# Mutating a minibinder against a class I SAM-dependent methyltransferase

Target, from Actinomycetes (possibly one domain of the enzyme): MSANARLLDYGCGYGRVMAELSDHGFSDVSGVDLSPTLIERGRELRSDLRFSVLESPPDLTDASATFDVVLLFAVLTCIPDNDAQQALVAELNRVLAPGGLLYVSDLVLQDDERNRDRYAAHAQQFGTPYGVFLTDDGAVCRHHDIAHLRALLADFDLVEEHKIEVATMNGHRSEAVQLLGRKRY

Starting binder, 65 residues: MFYNYEKIYKKYKKKIEKQDPKSAKKQVNQILLHAAKYLGIGDLEEAEKLVKASKNFPPFFFVPD

Backbone model:
């Protein structure tokens, strides 16, 4: 399939999704990530792909209305603060063309005792939003109330919402959601 | 406020990079479907077939849990 859409993978890591998009015939794929290490790895694996290091998140250097599709896959979980998440979604709205798609996929609150205990403990200890926690590997992550994710996309027309199961970097299986927002005119 | 997972990536790098490439294909098949459906880009019927064929593969999220 050949496609003309201008795509941004925000939080692209080493570019595994970008590579697959390019191999399916998308000719205009850009990726940004805050990790210079992951960007360098992505360039080693696929020197034909367009990678950039995100210098001052959430800010992009791209002009308004540059992209037709923006992917936000597993990025919100890296951003515990509500205002920082809101600022990010506002920046993505800016760089999307009218009628363009924001494709969000991220983790939701899990219903098992281990997760409930760590959500409660972190909120009690640090006053962070419920769903923020510290992993055994020392990473700070956030799982989201679905209502919160919908509210983040309030400026979009929400056209798809799907629950999915995902596998994570350190081997857990977790419930996630896919949300597809369409930028208004 | 934006957390960086480089240390976790380095710890699991071999497993991550060997992860079933089918997870990336599943995510991209969904993107193809939605680009066809909402933007008129590509072939909707072909994209629906690809999504159906990949339904048993969980997406891989590049984050710890």
């Amino acid at each position: 399939m050949s496609a003309n859409a201008r795509l941004l993978d925000y939080g692209c890591g080493y570019g595994r999704v970008m590579a697959e998009l390019s191999d399916h015939g998308f000719s205009d794929v850009s990726g940004v990530d805050l990790s210079p290490t992951l960007i360098e790895r992505g360039r080693e694996l696929r020197s034909d792909l367009r990678f950039s290091v995100l210098e001052s998140p959430p800010d992009l250097t791209d002009a308004s209305a540059t992209f037709d599709v923006v992917l936000l896959f597993a990025v919100l979980t890296c951003i515990p603060d509500n205002d920082a998440q809101q600022a990010l979604v506002a920046e993505l709205n800016r760089v999307l063309a009218p009628g363009g798609l924001l494709y969000v996929s991220d983790l939701v609150l899990q219903d098992d005792e281990r997760n409930r205990d760590r959500y409660a403990a972190h909120a009690q200890q640090f006053g962070t939003p419920y769903g923020v926690f510290l992993t055994d590997d020392g990473a700070v992550c956030r799982h989201h109330d679905i209502a919160h994710l919908r509210a983040l996309l309030a400026d979009f027309d929400l056209v798809e919402e799907h629950k999915i199961e995902v596998a994570t970097m350190n081997g857990h299986r977790s419930e996630a959601v896919q949300l597809l927002g369409r930028k208004r005119y | 406020m934006f957390y960086n997972y480089e240390k976790i990536y380095k710890k699991y790098k071999k497993k991550i990079e060997k992860q079933d490439p089918k997870s990336a294909k599943k995510q991209v098949n969904q993107i193809l479907l939605h680009a066809a459906k909402y933007l008129g880009i590509g072939d909707l019927e072909e994209a629906e077939k690809l999504v159906k064929a990949s339904k048993n593969f969980p997406p891989f999220f590049f984050v710890p849990d």

The binder's first helix ran past target Asp137, Tyr14 and Glu20 to a strand surface bearing Leu101, Tyr103, Glu160 and Leu180. Its N-terminal loop lay against target Cys78, and its C-terminal tail formed backbone hydrogen bonds with target Ala167 and Met169. All structures and binding effects here were computed estimates, which experiments would have to confirm. Each candidate was compared with its parent, the best design at that point.

## Candidate 1: Lys25→Arg + His34→Tyr + Pro58→Ile

In the first helix, Lys25 formed a salt bridge with target Glu20, and His34 hydrogen-bonded to target Tyr103. Pro58, in the tail, had no stable contact. The mutations appeared to improve predicted binding, and this candidate became the parent.

Arg25 kept the bridge, Tyr34 packed against target Tyr103, Glu160 and Leu180 without the hydrogen bond, and Ile58 reached target Val166, Ala167 and Arg173. Extra nonpolar packing may have helped, though no mutation was tested alone.

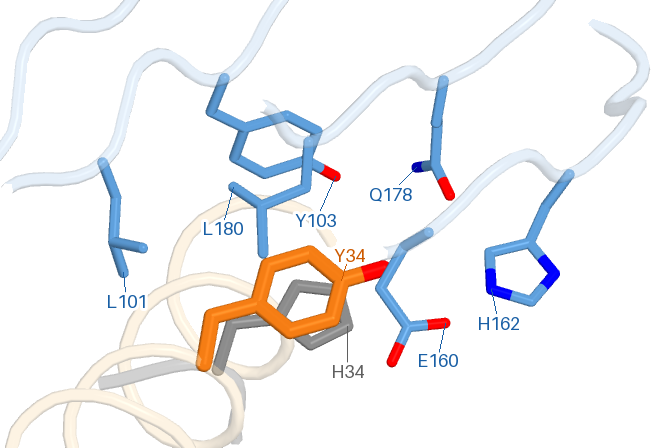
His34→Tyr, with the old side chain gray, the new one orange, and target residues including Tyr103, Glu160 and Leu180 blue. Each close-up shows one of several predicted models, with close polar atoms joined by dashes; some don't hold up in repeat predictions, and the text doesn't count them.

## Candidate 2: Tyr12→Glu + Glu46→Trp + Phe61→Leu

Tyr12 hydrogen-bonded to target Asp137, and Glu46, in the second helix, touched target Met1. The tail's Phe61 sat among target Ala74, Ser105, Asp106, Leu107, Val166 and Ala176. Our model estimated that binding was essentially unchanged, so the parent stayed.

Glu12 and Trp46 found no partners. Leu61 kept its backbone bond and target Ala74, Leu107 and Val166, suggesting that a smaller hydrophobe sufficed.

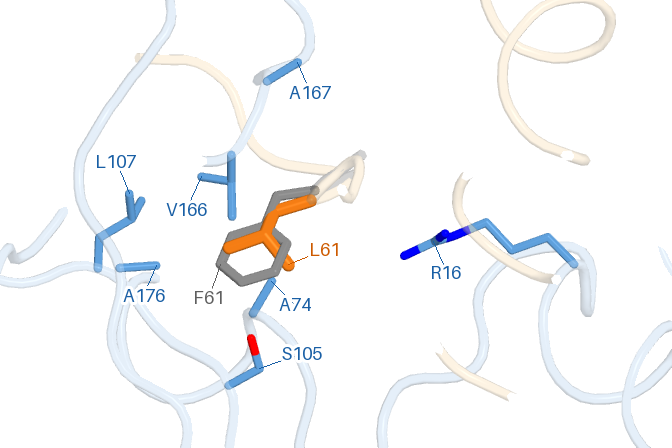
Phe61→Leu among target Ala74, Leu107, Val166 and Ala176.

## Candidate 3: Leu32→Phe + Ala35→Lys + Gly42→Phe

On the first helix, Leu32 touched target Met1 and Phe26, while Ala35 had no regular partner. Gly42, in the following loop, grazed target Ser2. When introduced into this binder, the mutations severely impaired predicted binding and were dropped.

The binder could not be placed reliably. All three side chains had grown, so crowding was one possible cause.

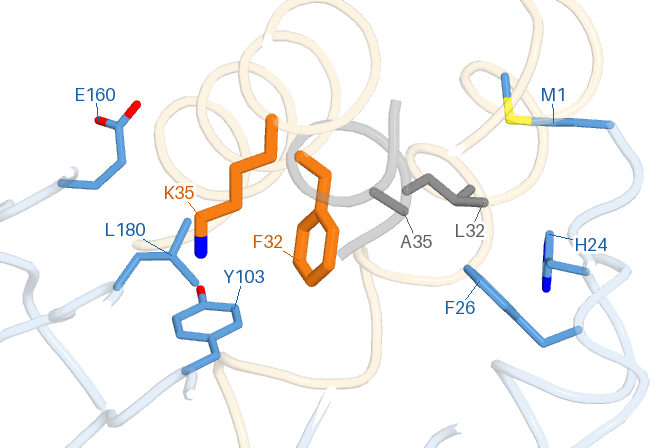
Leu32→Phe + Ala35→Lys, laid onto the parent's pose, near target Met1, Phe26 and Tyr103.

## Candidate 4: Tyr3→Trp + Gln30→Met

Tyr3, in the N-terminal loop, brushed target Cys78, Ala139 and Val140, and helical Gln30 leaned on target Tyr103. Our calculations indicated that the pair was roughly neutral toward complex formation, and the parent was retained.

Trp3 packed against target Cys78 and Met30 against target Tyr103, so the greasier side chains reached no new partners.

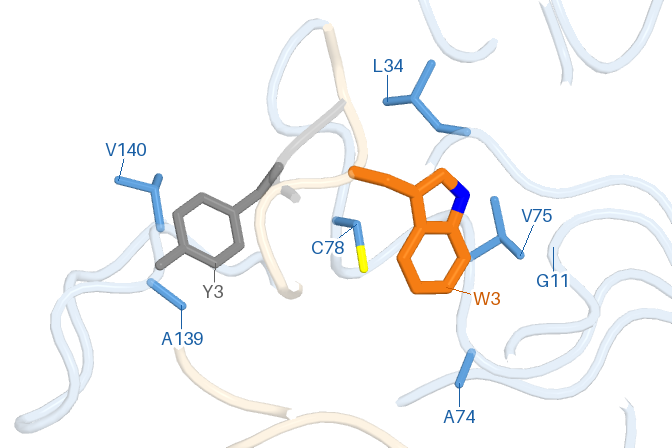
Tyr3→Trp beside target Cys78, Ala139 and Val140.

## Candidate 5: Tyr38→Leu + Glu46→Lys + Ile58→Met

Tyr38, late in the first helix, lay on target Leu101 and Leu180 and hydrogen-bonded to target Glu160 and the Val159 backbone. Glu46 touched target Met1, and Ile58 touched target Val166, Ala167 and Arg173. The binder bearing these mutations was predicted to stick less well than the parent and was set aside.

Binder Leu38 still met both target leucines but had no hydroxyl for the side-chain hydrogen bonds. Lys46 made no contact, Met58 kept only target Val166, and binder Lys37 lost its salt bridge to target Glu160. Any of these losses could have contributed.

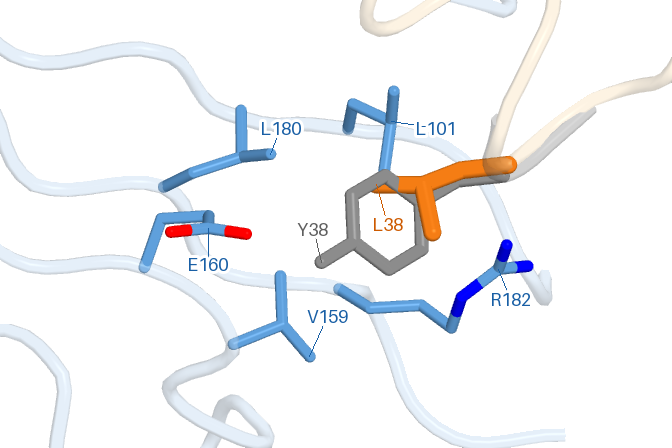
Tyr38→Leu against target Leu101, Val159, Glu160 and Leu180.

## Candidate 6: Tyr5→Leu + Lys11→Asn

Loop residue Tyr5 rested on target Cys78, and helical Lys11 formed a salt bridge with target Asp137. The pair appeared to have no real effect on predicted binding and was not kept.

Leu5 only skimmed the target, and Asn11 lost the bridge. New hydrogen bonds from binder Tyr12 and Lys15 to target Asn170 and Met169 may have compensated.

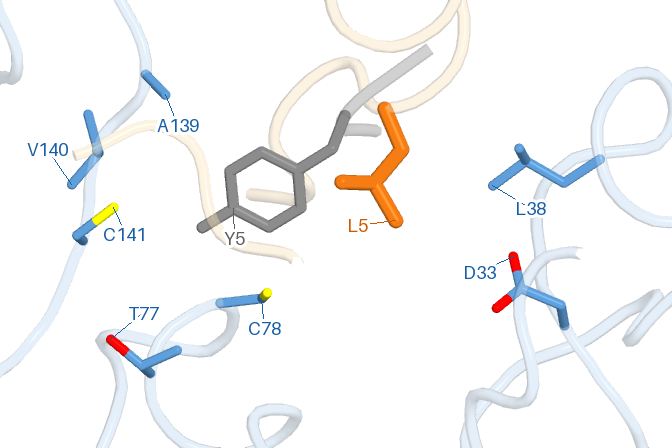
Tyr5→Leu near target Asp33, Leu38 and Cys78.

## Candidate 7: Lys11→Asn + Leu39→Thr

Lys11 paired with target Asp137, and Leu39, near the helix end, packed against target Leu101. Our model estimated that the mutations diminished binding, so the parent stayed.

The salt bridge disappeared again, this time without new hydrogen bonds. Thr39 still touched target Leu101, but a small polar side chain probably covered it less well.

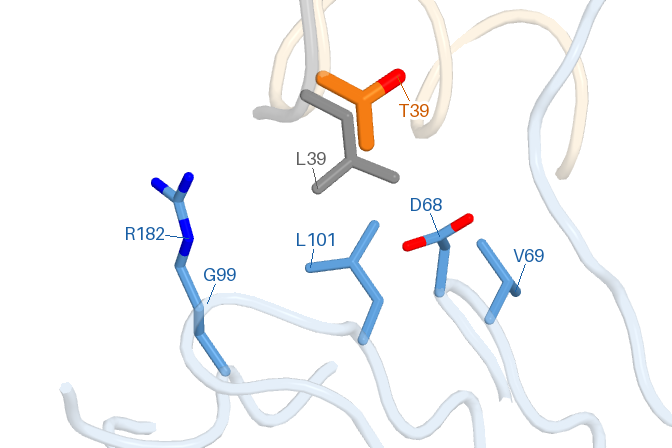
Leu39→Thr beside target Val69 and Leu101.

## Candidate 8: Asp20→Gly + Pro59→Leu

Helical Asp20 had no lasting contact. Pro59, in the tail, touched target Val166 and shared a backbone hydrogen bond with target Ala167. Once introduced, the pair improved predicted binding and was carried forward.

Gly20 grazed target Arg16, Leu59 kept the proline's contacts, and binder Ile58 lost some packing. The contacts did not explain the gain.

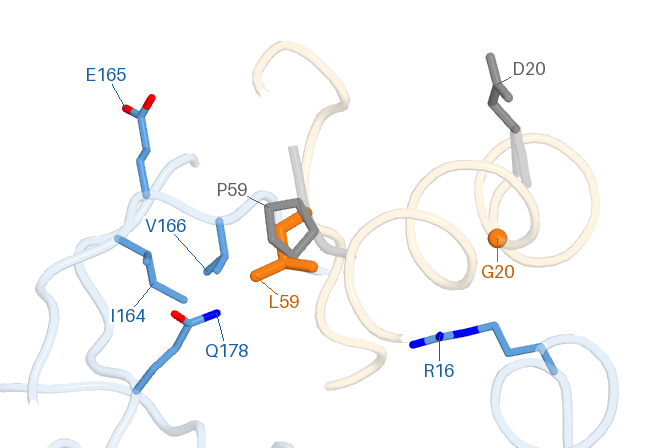
Asp20→Gly + Pro59→Leu with target Arg16, Ile164 and Val166.

## Candidate 9: Phe2→Ser + Tyr9→Glu + Tyr34→Thr

Phe2 touched target Ile79, Tyr9 lay against target Tyr14 and Leu38, and Tyr34 covered target Tyr103, Glu160 and Leu180. Our calculations indicated that the mutations strongly disfavored complex formation, and they were discarded.

None of the replacements held a contact. Exchanging aromatic rings for smaller polar groups probably stripped packing from several patches at once.

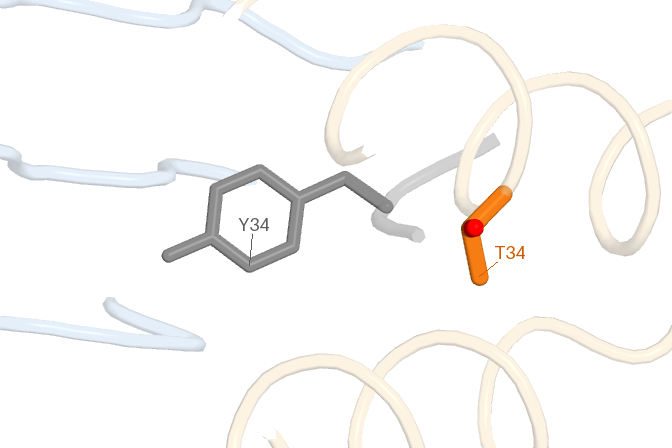
Tyr34→Thr, with the parent laid onto the candidate's pose and no target residues drawn.

## Candidate 10: Lys15→Glu + Leu39→Ile

Helical Lys15 brushed target Thr168, Met169 and Gly171, and Leu39 touched target Leu101. The binder bearing both mutations was expected to stick about as well as the parent, which stayed.

Glu15 gave up only marginal contacts, and Ile39 kept target Leu101, consistent with a need for nonpolar bulk there.

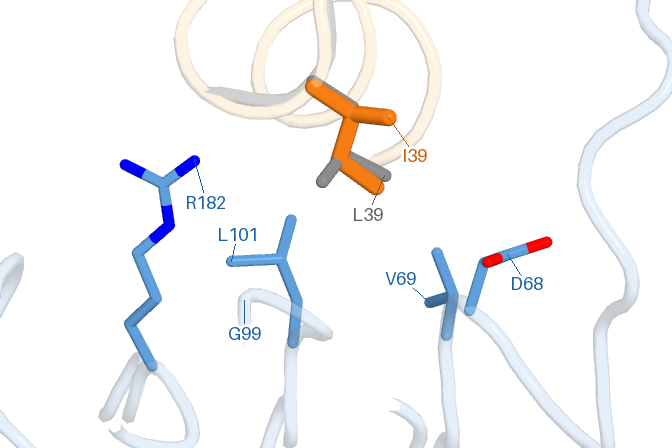
Leu39→Ile beside target Val69 and Leu101.

## Candidate 11: Gln27→Thr + Tyr38→Lys

Mid-helix Gln27 hydrogen-bonded to target Arg16 and touched target Phe73. Tyr38 packed and hydrogen-bonded around target Glu160. The pair appeared to impair predicted binding severely and was dropped.

No dependable bound structure emerged. Lysine might pair with glutamate but lacks tyrosine's flat ring, and branched threonine suits helices poorly; either could have mattered.

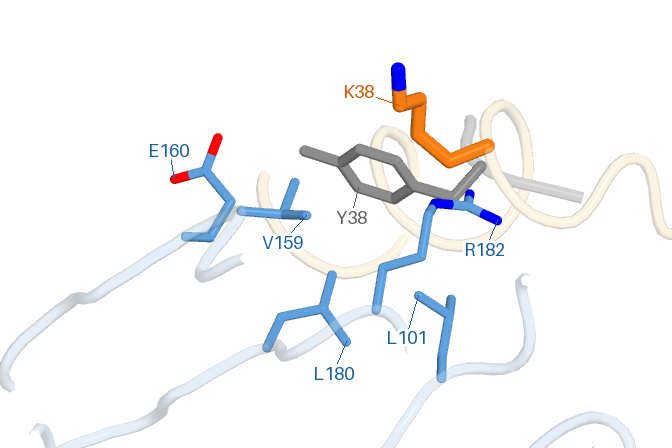
Tyr38→Lys near target Leu101, Glu160 and Leu180.

## Candidate 12: Tyr12→Phe + Phe61→Asp + Asp65→Arg

Tyr12 touched target Met169 and Asn170, and Phe61 filled its largely nonpolar pocket. Terminal Asp65 formed a salt bridge with target Arg118 and hydrogen-bonded to target His143 and Ser174. Our model estimated that the mutations greatly diminished binding, and the parent was retained.

The binder's placement was too uncertain to assign contacts. Burying a charge at position 61 and setting arginine beside target Arg118 were both plausible penalties.

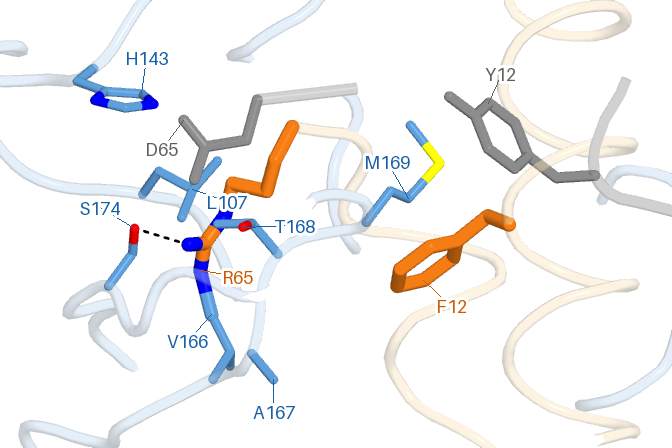
Tyr12→Phe + Asp65→Arg with target His143, Met169 and Ser174.

## Candidate 13: Tyr3→Leu + Ala24→Val + Tyr38→Arg

Tyr3 touched target Cys78, Ala139 and Cys141, and helical Ala24 faced target Arg16, Val17 and Glu20. Tyr38 spanned target Leu101, Val159, Glu160 and Leu180. Introduced together, the mutations sharply impaired predicted binding and were not kept.

Leu3 retained only target Cys78, while Val24 kept alanine's partners. Arg38 gained a salt bridge to target Glu160 but lost target Leu180. Charge pairing may have been a poor substitute for ring packing, although this mutation was not isolated.

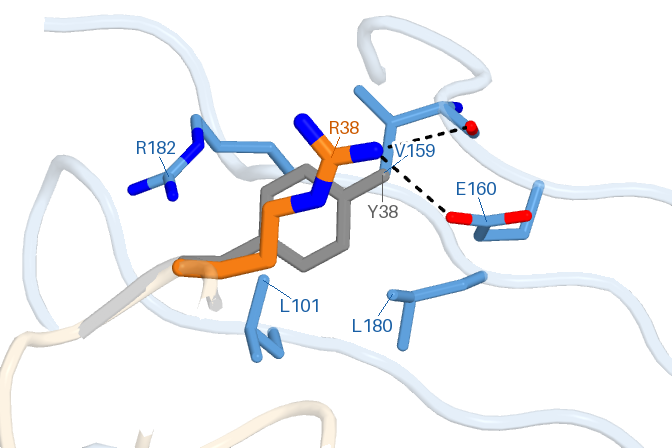
Tyr38→Arg against target Leu101, Val159, Glu160 and Leu180.

## Candidate 14: Ser23→Phe + Phe62→Tyr

Helical Ser23 grazed target Arg16, and the tail's Phe62 packed against target Arg16 and Met169. Our calculations indicated that the pair disfavored complex formation, so the parent stayed.

Phe23 added bulk without gaining contact, Tyr62 lost target Arg16, and binder Leu59 slipped off target Val166. The tail may have been seated less well.

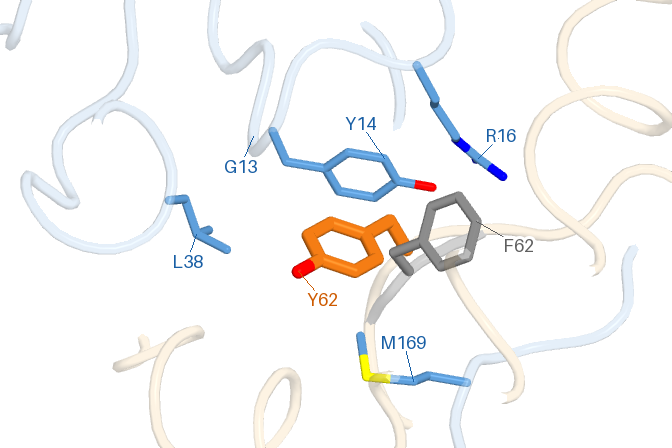
Phe62→Tyr among target Tyr14, Arg16 and Met169.

## Candidate 15: Ile31→Leu + Phe61→Leu

Helical Ile31 sat among target Leu21, Leu71, Phe73 and Tyr103, and Phe61 occupied the pocket by target Leu107. The binder bearing both leucines was predicted to stick about as well as the parent and did not replace it.

Leu31 met target Val69, Leu71 and Tyr103, and Leu61 kept much of its pocket. Both sites seemed to accept a different hydrophobic shape.

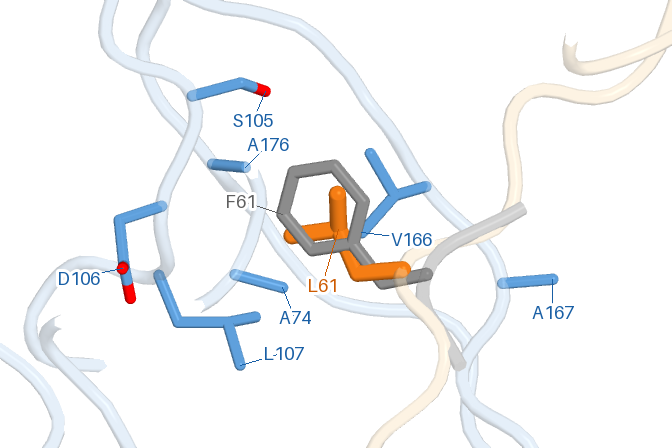
Phe61→Leu among target Ala74, Asp106, Leu107 and Val166.

## Candidate 16: Ile8→Leu + Lys13→Gln

Early in the first helix, Ile8 touched target Asp137 and Met169, while Lys13 lay near the likewise positive target Arg41. The pair appeared to improve predicted binding, and this candidate became the parent.

Leu8 kept the same partners, Gln13 lightly touched target Arg41, and the binder's N-terminal loop gained packing and a backbone bond to target Cys78. Relief of charge repulsion was a likely contributor, though Leu8 could also have helped.

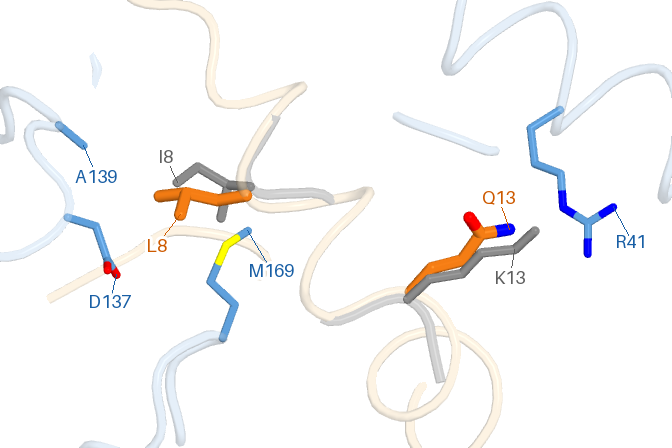
Ile8→Leu + Lys13→Gln with target Arg41, Asp137 and Met169.

## Candidate 17: Phe61→Val + Phe62→Pro

Phe61 filled its pocket while its backbone bonded to target Ala167 and Met169. Phe62 touched target Arg16 and Met169. Our model estimated that the pair left binding about the same, and the parent stayed.

Val61 touched target Val166 and Thr168 and preserved the backbone bonds, while Pro62 kept target Arg16. Backbone pairing seemed to matter more here than aromatic bulk.

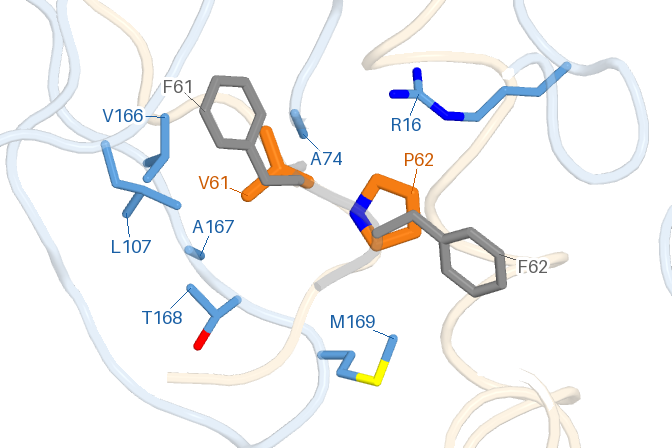
Phe61→Val + Phe62→Pro beside target Arg16, Val166, Ala167 and Met169.

## Candidate 18: Lys37→Asp + Gly42→Glu + Leu59→Met

Helical Lys37 formed a salt bridge with target Glu160, Gly42 brushed target Met1, and Leu59 touched target Ile164 and Val166. When introduced, the mutations greatly impaired predicted binding and were discarded.

Neither acidic residue found a partner, and Met59 lost target Ile164. Reversing the charge beside target Glu160 probably hurt, but its share could not be separated.

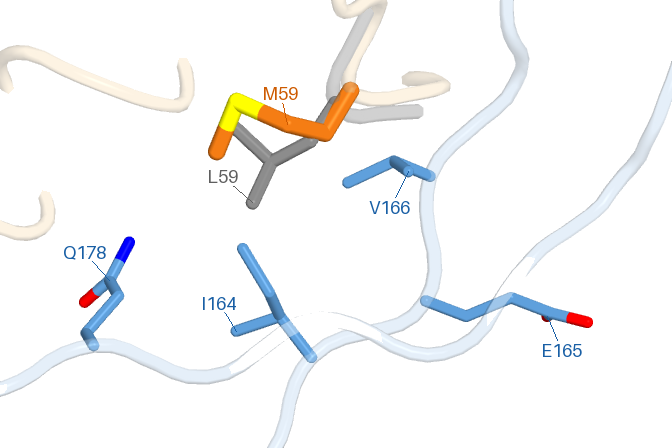
Leu59→Met beside target Ile164 and Val166.

## The best design and what the target favored

Candidate 16 was the best design, with far better predicted binding than the start. It carried Ile8→Leu + Lys13→Gln + Asp20→Gly + Lys25→Arg + His34→Tyr + Pro58→Ile + Pro59→Leu, and its interface was modelled with confidence.

Final binder: MFYNYEKLYKKYQKKIEKQGPKSARKQVNQILLYAAKYLGIGDLEEAEKLVKASKNFILFFFVPD

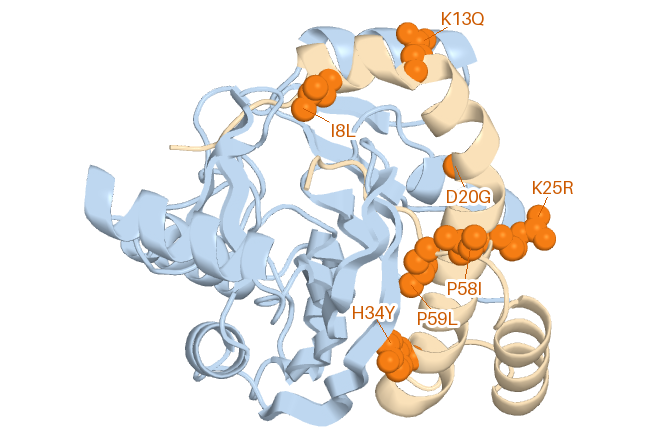
The final complex, with the target pale blue, the binder pale orange and side chains that differ from the start as orange spheres.

Because mutations came in groups, preferences at single positions remained inferences. Along the binder's helix, the predictions favored tyrosines at 34 and 38 over target Tyr103, Glu160 and Leu180, with Tyr38 supplying both ring packing and hydrogen bonds. They also favored leucine or isoleucine at 31 and 39, positive charges at 25 and 37 facing target Glu20 and Glu160, and a neutral residue at 13 beside target Arg41. Aromatic residues at 2 and 9 extended the packing.

In the tail, the predictions favored backbone pairing with target Ala167 and Met169, leucine at 59, a hydrophobe of flexible size at 61, and an acid at 65 near target Arg118. They disfavored combinations that replaced Tyr38, traded packed rings for small polar groups, put a charge at 61, reversed the charge at 37 or 65, or added bulk at 32, 35 and 42.